Shaping a nanobody against the chaperone CesT

An arginine projected from a beta strand of the target, offering a binder a positive charge, a long side chain to rest against and a backbone available for hydrogen bonds. Nearby lay a proline and a hydrophobic patch between the strand and a helix. The target was the Tir chaperone family protein CesT from Paludibacterium purpuratum.

The target sequence was: MQESDVVQCVARMTGLAATQLPLSIRYAQEGEDGQQDGVVDLFAERDRLILECEFMPRDASRAGEVALRANGNWFDASMSWLYYSADRQVLILTTSLVRADMTAEIFCQLLQAFIQSCAAMHARLVSLGCRLH

The starting nanobody, of 122 residues, was: QVQLVESGGGLVQAGGSLRLSCAASGRTDGIYMMGWFRQAPGKERDIVAAINTVTGRTYYADSVKGRFTISRDNAKNTVYLQMNSLKPEDTAVYYCNANDVDVGLGSGYASWGQGTQVTVSS

The predicted pose of the binder on its target:
């Protein structure tokens, strides 16, 4: 799958003219006070496409334990997983896709699924007692 | 809607340094990804570096890692590219880019600056 196909998928979702990676995608979701906006970064690394969403824990000392617990029985449609970046002190939900194995249609479905996973992981982290910024 | 103005280009000897600036104006709310691309004569425009202005996550082309640093000043809606250890192959027109979409609202925008020339002499 070509980078132009990836960009066209995003453009189709938004009506925006095609452009280049990397790209940030803001998603909005309803919450009790309307403060549920998140950001997904989409970028290419060699033969892969990478999607990332970050969560900033208030207590970084437990972030590794929280990530392990949050990954338990986490079977989302985007096949994402959570890890902790110690140097940036953030939790990162990510999925990594080999471009050769993807069609544009499948990528569009996975992008939408990943955005849903970001919202679901936020709620899951809160339910595990992780306070986020 | 968003206007991007580059500055800081010029002529420099190999091994030297330059700092590029990109100031965003107009509707700057919700700019999440800003970056730098470059285009040498007869070549395609290539990514150099980008930064997520909300998270601070940075991205670099392999050819510039360790030599270039992208940074932000959100109060000024400005990103900077510090270019150290410059080589003749870094000679290009450098373009600032803002590249964001809002899937929840079905909207987005992309903007390019007019470009600034960087010339590295041997």
């Amino acid at each position: 799958m070509q980078e132009s196909d990836v960009v066209q998928c995003v453009a189709r979702m938004t009506g925006l003219a095609a452009t280049q990676l990397p790209l940030s995608i803001r998603y909005a979701q309803e919450g009790e006070d309307g403060q549920q906006d998140g950001v997904v970064d989409l970028f290419a690394e060699r033969d892969r496409l990478i999607l990332e969403c970050e969560f900033m824990p208030r207590d970084a000392s437990r972030a590794g334990e929280v990530a392990l617990r949050a990954n338990g029985n986490w079977f989302d449609a985007s096949m994402s997983w959570l890890y902790y970046s110690a140097d940036r002190q953030v939790l990162i939900l990510t999925t990594s896709l080999v471009r050769a194995d993807m069609t544009a249609e499948i990528f569009c479905q996975l992008l939408q699924a990943f955005i849903q996973s970001c919202a679901a992981m936020h709620a899951r982290l809160v339910s595990l007692g992780c306070r986020l910024h | 809607q968003v206007q991007l103005v580059e500055s800081g280009g010029g002529l420099v000897q190999a091994g030297g340094s330059l700092r590029l600036s990109c100031a965003a104006s107009g509707r700057t709310d919700g700019i999440y990804m800003m970056g730098w691309f470059r285009q040498a004569p007869g070549k395609e425009r290539d990514i150099v570096a980008a930064i997520n202005t909300v998270t601070g996550r940075t991205y670099y082309a392999d050819s510039v890692k360790g030599r270039f640093t992208i940074s932000r000043d959100n109060a000024k809606n400005t990103v900077y590219l510090q270019m150290n250890s410059l080589k003749p192959e870094d000679t290009a027109v450098y373009y600032c880019n803002a590249n964001d979409v809002d899937v929840g609202l079905g909207s987005g925008y992309a903007s390019w600056g007019q470009g600034t020339q960087v010339t590295v002499s041997s």

All structures here were predicted, and every binding outcome was inferred from them rather than measured.

In the starting model, the binder's third variable loop, CDR3, paired with the target backbone at Ser24 and Arg26. CDR1 rested against the same strand, while CDR2 covered target Pro22 and reached Asp41 and Glu52. Each mutant was made from the best design so far and compared with it.

The first replacement, tyrosine 59 to leucine in CDR2, seemed to hurt predicted binding severely. Binder Tyr59 had lain against target Pro22, Asp41 and Phe43 and formed a hydrogen bond to Asp41. The mutant could not be placed reliably on the target. Leucine has neither a flat ring nor a hydroxyl, and the loss of either may have mattered.

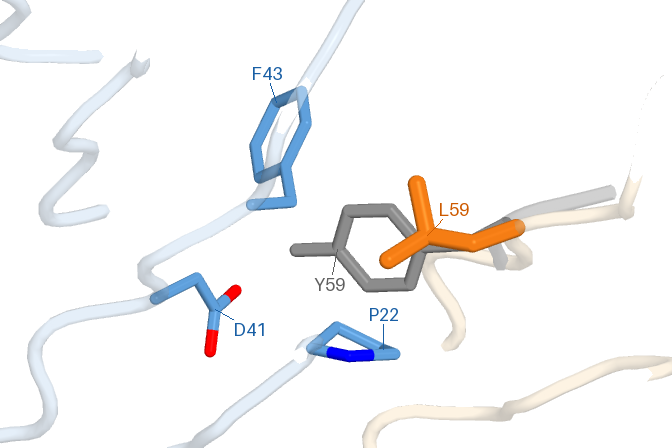
Tyrosine 59 to leucine, with the old side chain in gray, the new one in orange, and target Pro22, Asp41 and Phe43 in blue. Only one of the repeated predictions is pictured each time, with dashes for its possible hydrogen bonds; the text counts only contacts that most of the models share.

With asparagine 99 to glutamate in CDR3, affinity was estimated to be higher than that of the starting design. Asn99 had formed hydrogen bonds to the target backbone at Gln20 and Pro22. Glu99 bonded to target Thr19 instead and stayed against Leu23, while binder Gly108 gained a backbone hydrogen bond with target Thr14. The longer side chain may have let the loop settle more favorably. Glu99 was carried forward.

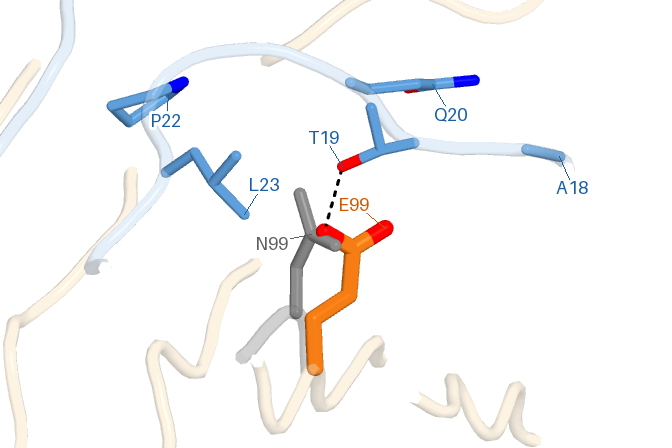
Asparagine 99 to glutamate, beside target Thr19, Gln20, Pro22 and Leu23.

Tyrosine 59 to methionine, together with serine 107 to glutamine in CDR3, was flagged by the prediction as probably much looser than the best design so far. No dependable complex emerged. Ser107 had only grazed target Met13 and Thr14, so suspicion fell on the renewed loss of the tyrosine, although the two effects were not separated.

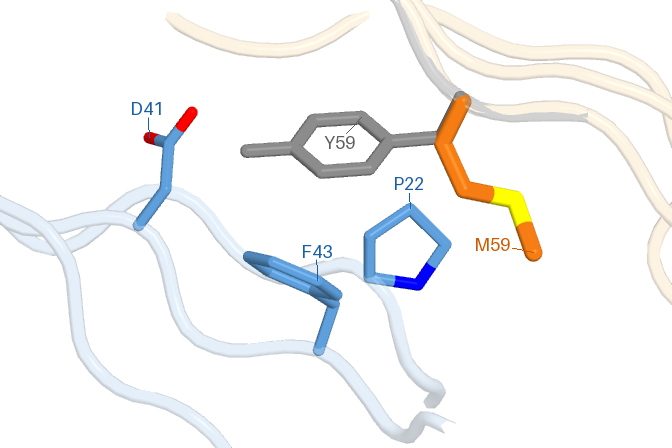
Tyrosine 59 to methionine, with the mutant laid onto the earlier design's pose near target Pro22, Asp41 and Phe43.

Leucine 105 to arginine with serine 107 to threonine, both in CDR3, was judged a gain for predicted binding. Leu105 had lacked a steady partner, whereas Arg105 formed a salt bridge with target Asp37, despite approaching the like charge of Arg26. Thr107 merely brushed target Thr14, and binder Val101 picked up contact with target Val10. The salt bridge was a plausible cause, but neither replacement was tested alone. Both were kept.

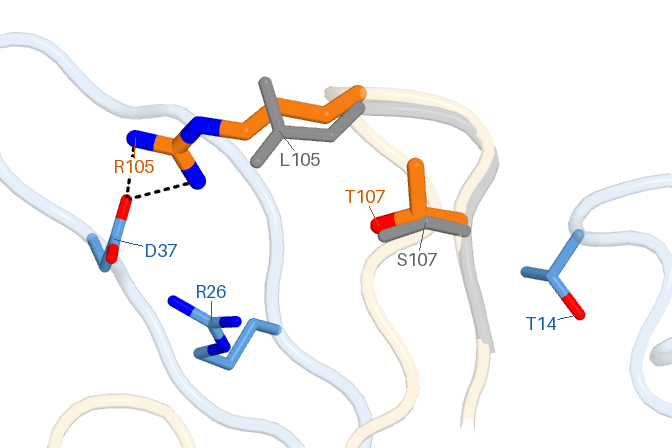
Leucine 105 to arginine and serine 107 to threonine, with target Thr14, Arg26 and Asp37.

For methionine 33 to leucine in CDR1 with valine 103 to glutamine in CDR3, the computed outcome was a large loss of engagement. Met33 had covered target Pro22, Leu23 and Ser24. Val103 had nestled among target Met13, Ile25 and Tyr27 while its backbone paired with Arg26. The mutant had no trustworthy pose. A polar amide probably suited that hydrophobic patch poorly, though the branched leucine could also have interfered.

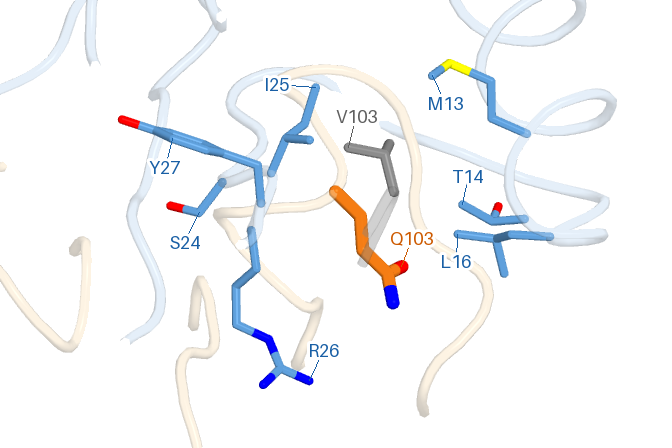
Valine 103 to glutamine, laid onto the earlier design's pose among target Met13, Ile25, Arg26 and Tyr27.

Changing tyrosine 32 to phenylalanine in CDR1 and glycine 108 to aspartate in CDR3 appeared to do great harm to modelled binding. Tyr32 had leaned on target Arg26 and Val39, and Gly108 had lightly touched Thr14 and Leu16. With no reliable structure for the mutant, the missing hydroxyl and the added carboxylate both remained possible causes.

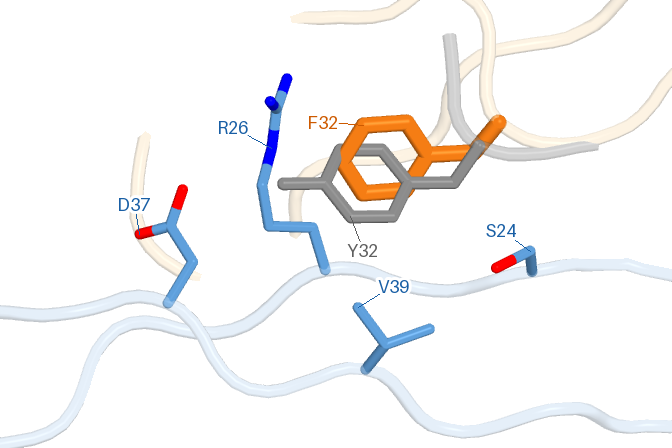
Tyrosine 32 to phenylalanine, near target Ser24, Arg26, Asp37 and Val39.

The mutant carrying tyrosine 109 to phenylalanine had an estimated affinity close to that of the best design so far. Either ring at this CDR3 position only skimmed target Leu16, suggesting that the hydroxyl did little at the interface. Tyr109 stayed.

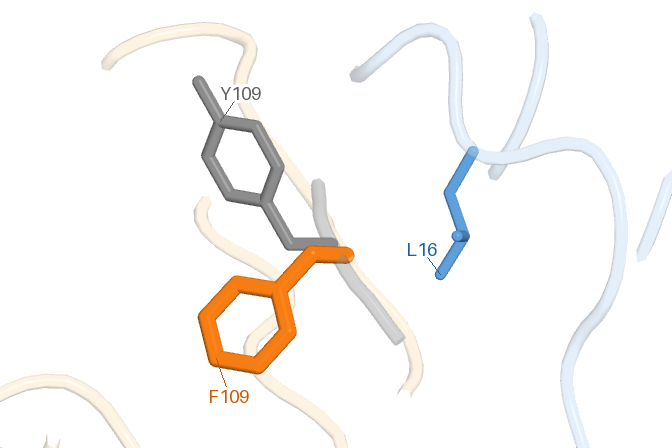
Tyrosine 109 to phenylalanine, beside target Leu16.

Aspartate 102 to glutamine in CDR3 was predicted to give a probably far looser complex. Asp102 had formed a salt bridge with target Arg26. Gln102 still lay against the arginine but offered only a neutral hydrogen bond. Binder Val101 also lost target Val10 and Leu23, and binder Val103 lost Ile25. New contacts from binder Val101 to target Thr14 and binder Lys65 to target Glu45 evidently did not compensate. The aspartate may have helped seat its hydrophobic neighbors, and it was retained.

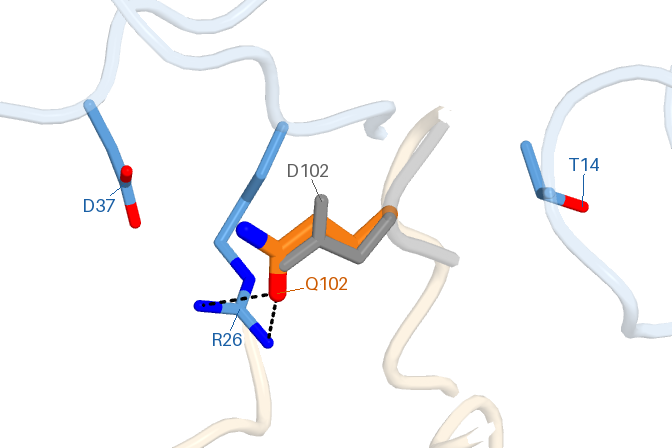
Aspartate 102 to glutamine, with target Thr14, Arg26 and Asp37.

Alanine 110 to aspartate in CDR3 left computed engagement essentially unchanged. Ala110 had been at the fringe of target Leu16 and Ala18, and Asp110 made fuller contact with Leu16. A carboxylate gains little from a hydrocarbon neighbor, which may explain the result. The replacement was not kept.

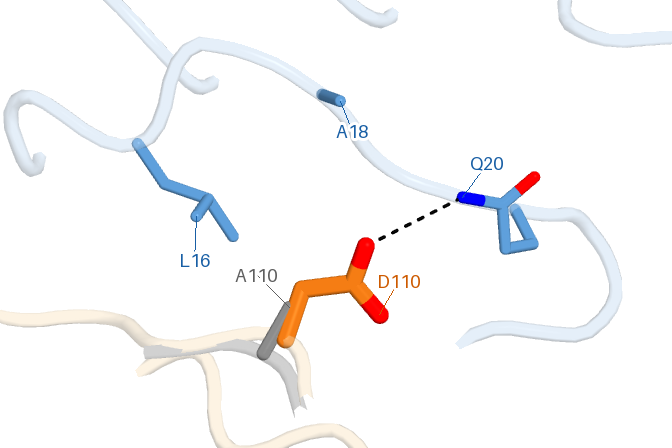
Alanine 110 to aspartate, near target Leu16, Ala18 and Gln20.

Arginine 57 to isoleucine in CDR2, paired with glycine 108 to arginine, seemed to weaken predicted binding greatly. Arg57 had formed a salt bridge with target Glu52 and lain against Arg88, despite their like charges. The mutant found no convincing placement. It had both lost an ion pair and added bulk near target Thr14 and Leu16, and either could have been responsible.

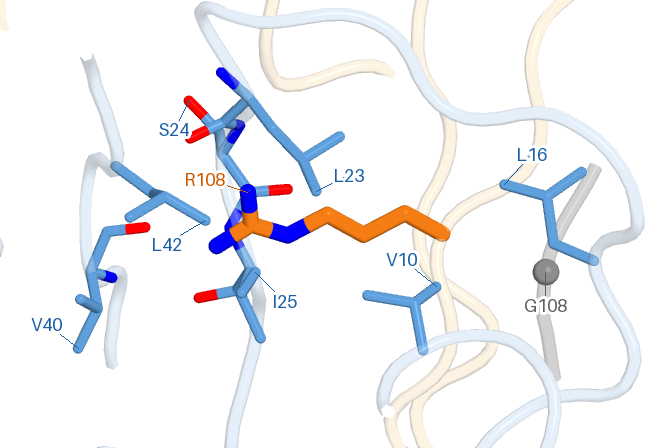
Glycine 108 to arginine, laid onto the earlier design's pose near target Val10, Leu16, Leu23 and Ile25.

With tyrosine 32 to alanine and, in CDR3, glycine 104 to serine, affinity was estimated to exceed that of the best design so far. Ala32 gave up the tyrosine's contact with target Val39, remained against Arg26, and both touched Ser24 and bonded to it through its own backbone. The backbones of binder Asp29, Gly30 and Ile31 now formed hydrogen bonds to target Arg26, as though removing the ring had let CDR1 close around it.

Where Gly104 had made only glancing contact, Ser104 pressed against target Tyr27 and Ala28 and bonded to the Ala28 backbone. In exchange, binder Asp100 and Asp102 lost their salt bridges to target Arg26, and binder Val101 left target Val10. The credit could not be divided, and both replacements were carried forward.

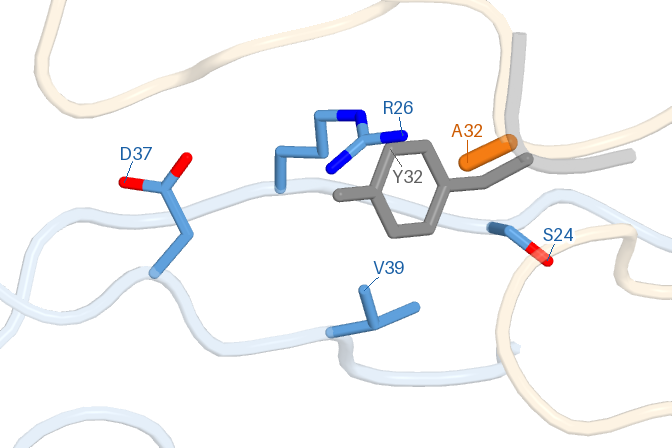
Tyrosine 32 to alanine, with target Ser24, Arg26, Asp37 and Val39.

Arginine 57 to asparagine was marked in the prediction as probably much looser. The salt bridge to target Glu52 and the contact with Arg88 disappeared, as did the bonds from binder residues 29 to 31 to target Arg26. Asn57 instead grazed target Thr19 and Gln20, suggesting that the whole binder had shifted without its long, charged anchor. Arg57 stayed.

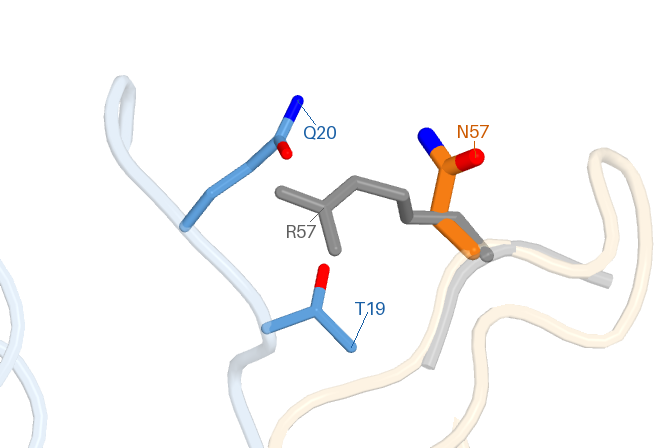
Arginine 57 to asparagine, with the old binder laid onto the new pose near target Thr19 and Gln20.

Asparagine 97 to tyrosine, at the base of CDR3, amounted to a non-event for predicted binding. Asn97 had made no lasting contact with the target. Tyr97 reached target Gln20, but binder Ala32 no longer rested on target Ser24, and the two changes may have offset each other. Asn97 was retained.

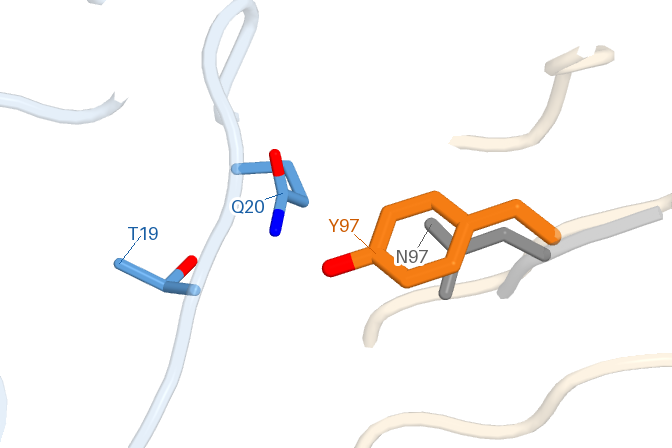
Asparagine 97 to tyrosine, beside target Thr19 and Gln20.

The computed outcome of isoleucine 31 to valine in CDR1 with valine 101 to phenylalanine in CDR3 was a loss of engagement. Val101 had sat on target Leu23 and Ile25. Phe101 kept Leu23 and the backbone pairing with Arg26, but traded Ile25 for Thr14, Leu16 and Ala18. Binder residues 29 and 31 lost their bonds to target Arg26, and binder Ala32 parted from Ser24. New contacts, including a salt bridge from binder Asp100 to Arg26, did not make up the difference. The larger ring may have displaced the binder, although Val31 could have contributed.

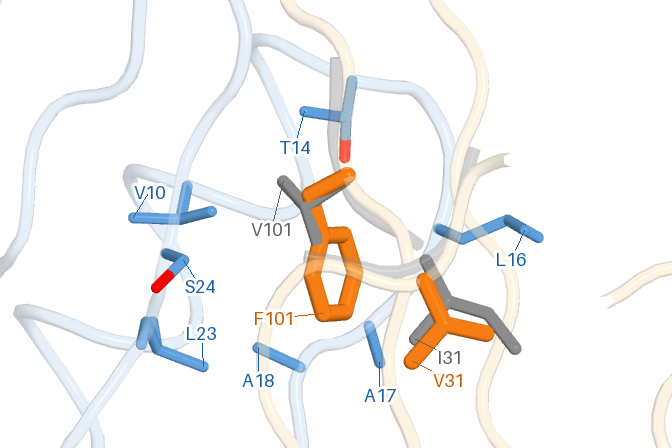
Valine 101 to phenylalanine and isoleucine 31 to valine, with target Thr14, Leu16, Ala18 and Leu23.

Alanine 32 to phenylalanine with glycine 108 to serine appeared to damage modelled binding badly. Phe32 lay on target Arg26 and Val39 as the original tyrosine had, and binder residues 29 to 31 lost their bonds to Arg26. Ser108 touched target Leu16 but lacked the glycine's backbone bond to Thr14. Salt bridges returned at binder Asp100 and Lys65, but apparently counted for less than the close backbone fit of the two loops.

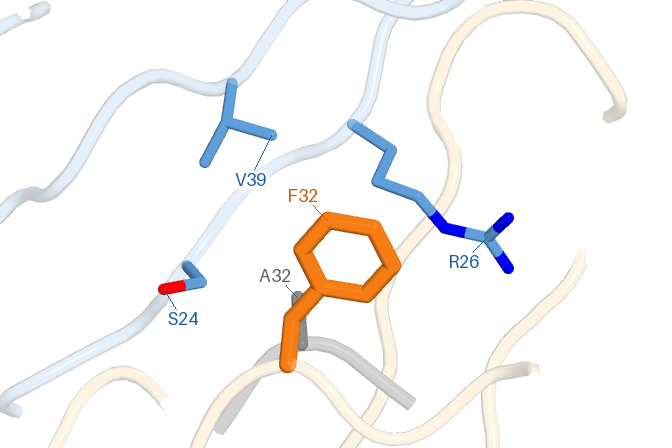
Alanine 32 to phenylalanine, near target Ser24, Arg26 and Val39.

For glycine 30 to aspartate in CDR1 with glycine 108 to methionine, estimated affinity fell far below that of the best design so far. Asp30 kept its backbone bond to target Arg26 and gained a salt bridge to it, as binder Asp100 also gained one. However, binder Asp29 lost its bond to Arg26, and binder Ala32 eased off Ser24. Met108 spread over target Leu16, Ala18 and Thr19 at the expense of the bond to Thr14. Added side-chain contacts again seemed a poor exchange for backbone bonds.

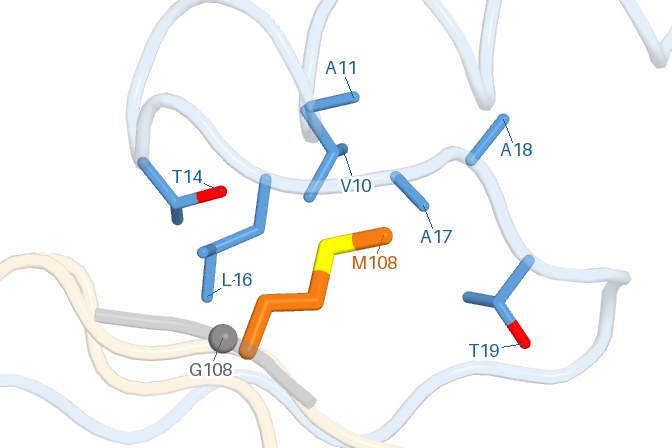
Glycine 108 to methionine, among target Thr14, Leu16, Ala18 and Thr19.

Valine 101 to glutamate with threonine 107 to tyrosine was flagged as probably far looser in the prediction, which yielded no credible pose. Val101 had occupied the hydrophobic surface of target Leu23 and Ile25, whereas Thr107 had scarcely met Thr14. The cost of burying a charge was the likelier explanation, though the bulky tyrosine could not be excluded.

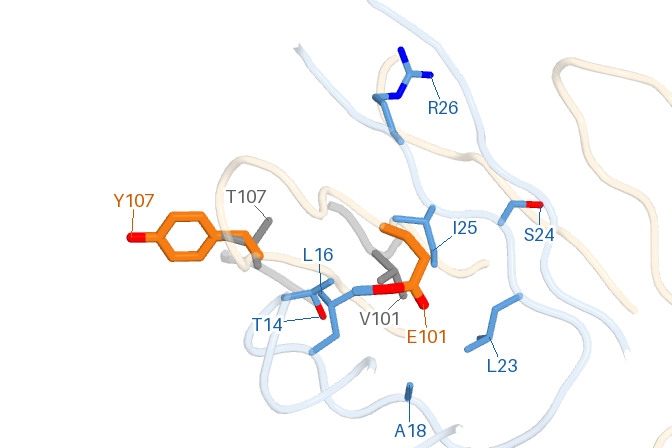
Valine 101 to glutamate and threonine 107 to tyrosine, with target Thr14, Leu23, Ile25 and Arg26.

The best design overall combined tyrosine 32 to alanine, asparagine 99 to glutamate, glycine 104 to serine, leucine 105 to arginine and serine 107 to threonine. Its interface was modelled with confidence, and it was predicted to bind far better than the starting design.

Its sequence was: QVQLVESGGGLVQAGGSLRLSCAASGRTDGIAMMGWFRQAPGKERDIVAAINTVTGRTYYADSVKGRFTISRDNAKNTVYLQMNSLKPEDTAVYYCNAEDVDVSRGTGYASWGQGTQVTVSS

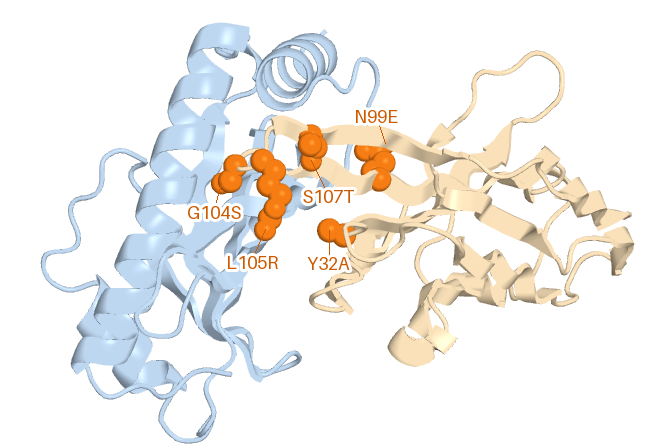
The whole final complex, with the target in pale blue, the binder in pale orange and the side chains that differ from the start as orange spheres.

Taken together, the predictions favored a binder that surrounded target Arg26 with backbone hydrogen bonds, from residues 29 to 31 in CDR1 and from Val101 and Val103 in CDR3. The CDR1 bonds came with a small alanine at position 32, introduced alongside serine at 104. The two valines supplied compact hydrophobic side chains for the patch around target Ile25, and binder Met33 covered Pro22 to Ser24. Single replacements supported tyrosine at 59 against target Pro22, Asp41 and Phe43, arginine at 57 opposite Glu52, glutamate at 99 reaching Thr19, and aspartate at 102 beside Arg26, although that aspartate was tested before its salt bridge gave way. Binder Arg105 and Thr107 helped as a pair, but neither held a steady contact in the final model.

The predictions disfavored giving up binder Tyr59 or Arg57 and neutralizing Asp102. With less certainty, because the replacements came in pairs, they also argued against polar or bulky substitutes for the two valines, a ring at position 32, and any of the side chains tried in place of Gly108. The replacements at peripheral positions 97, 109 and 110 made little difference to predicted binding.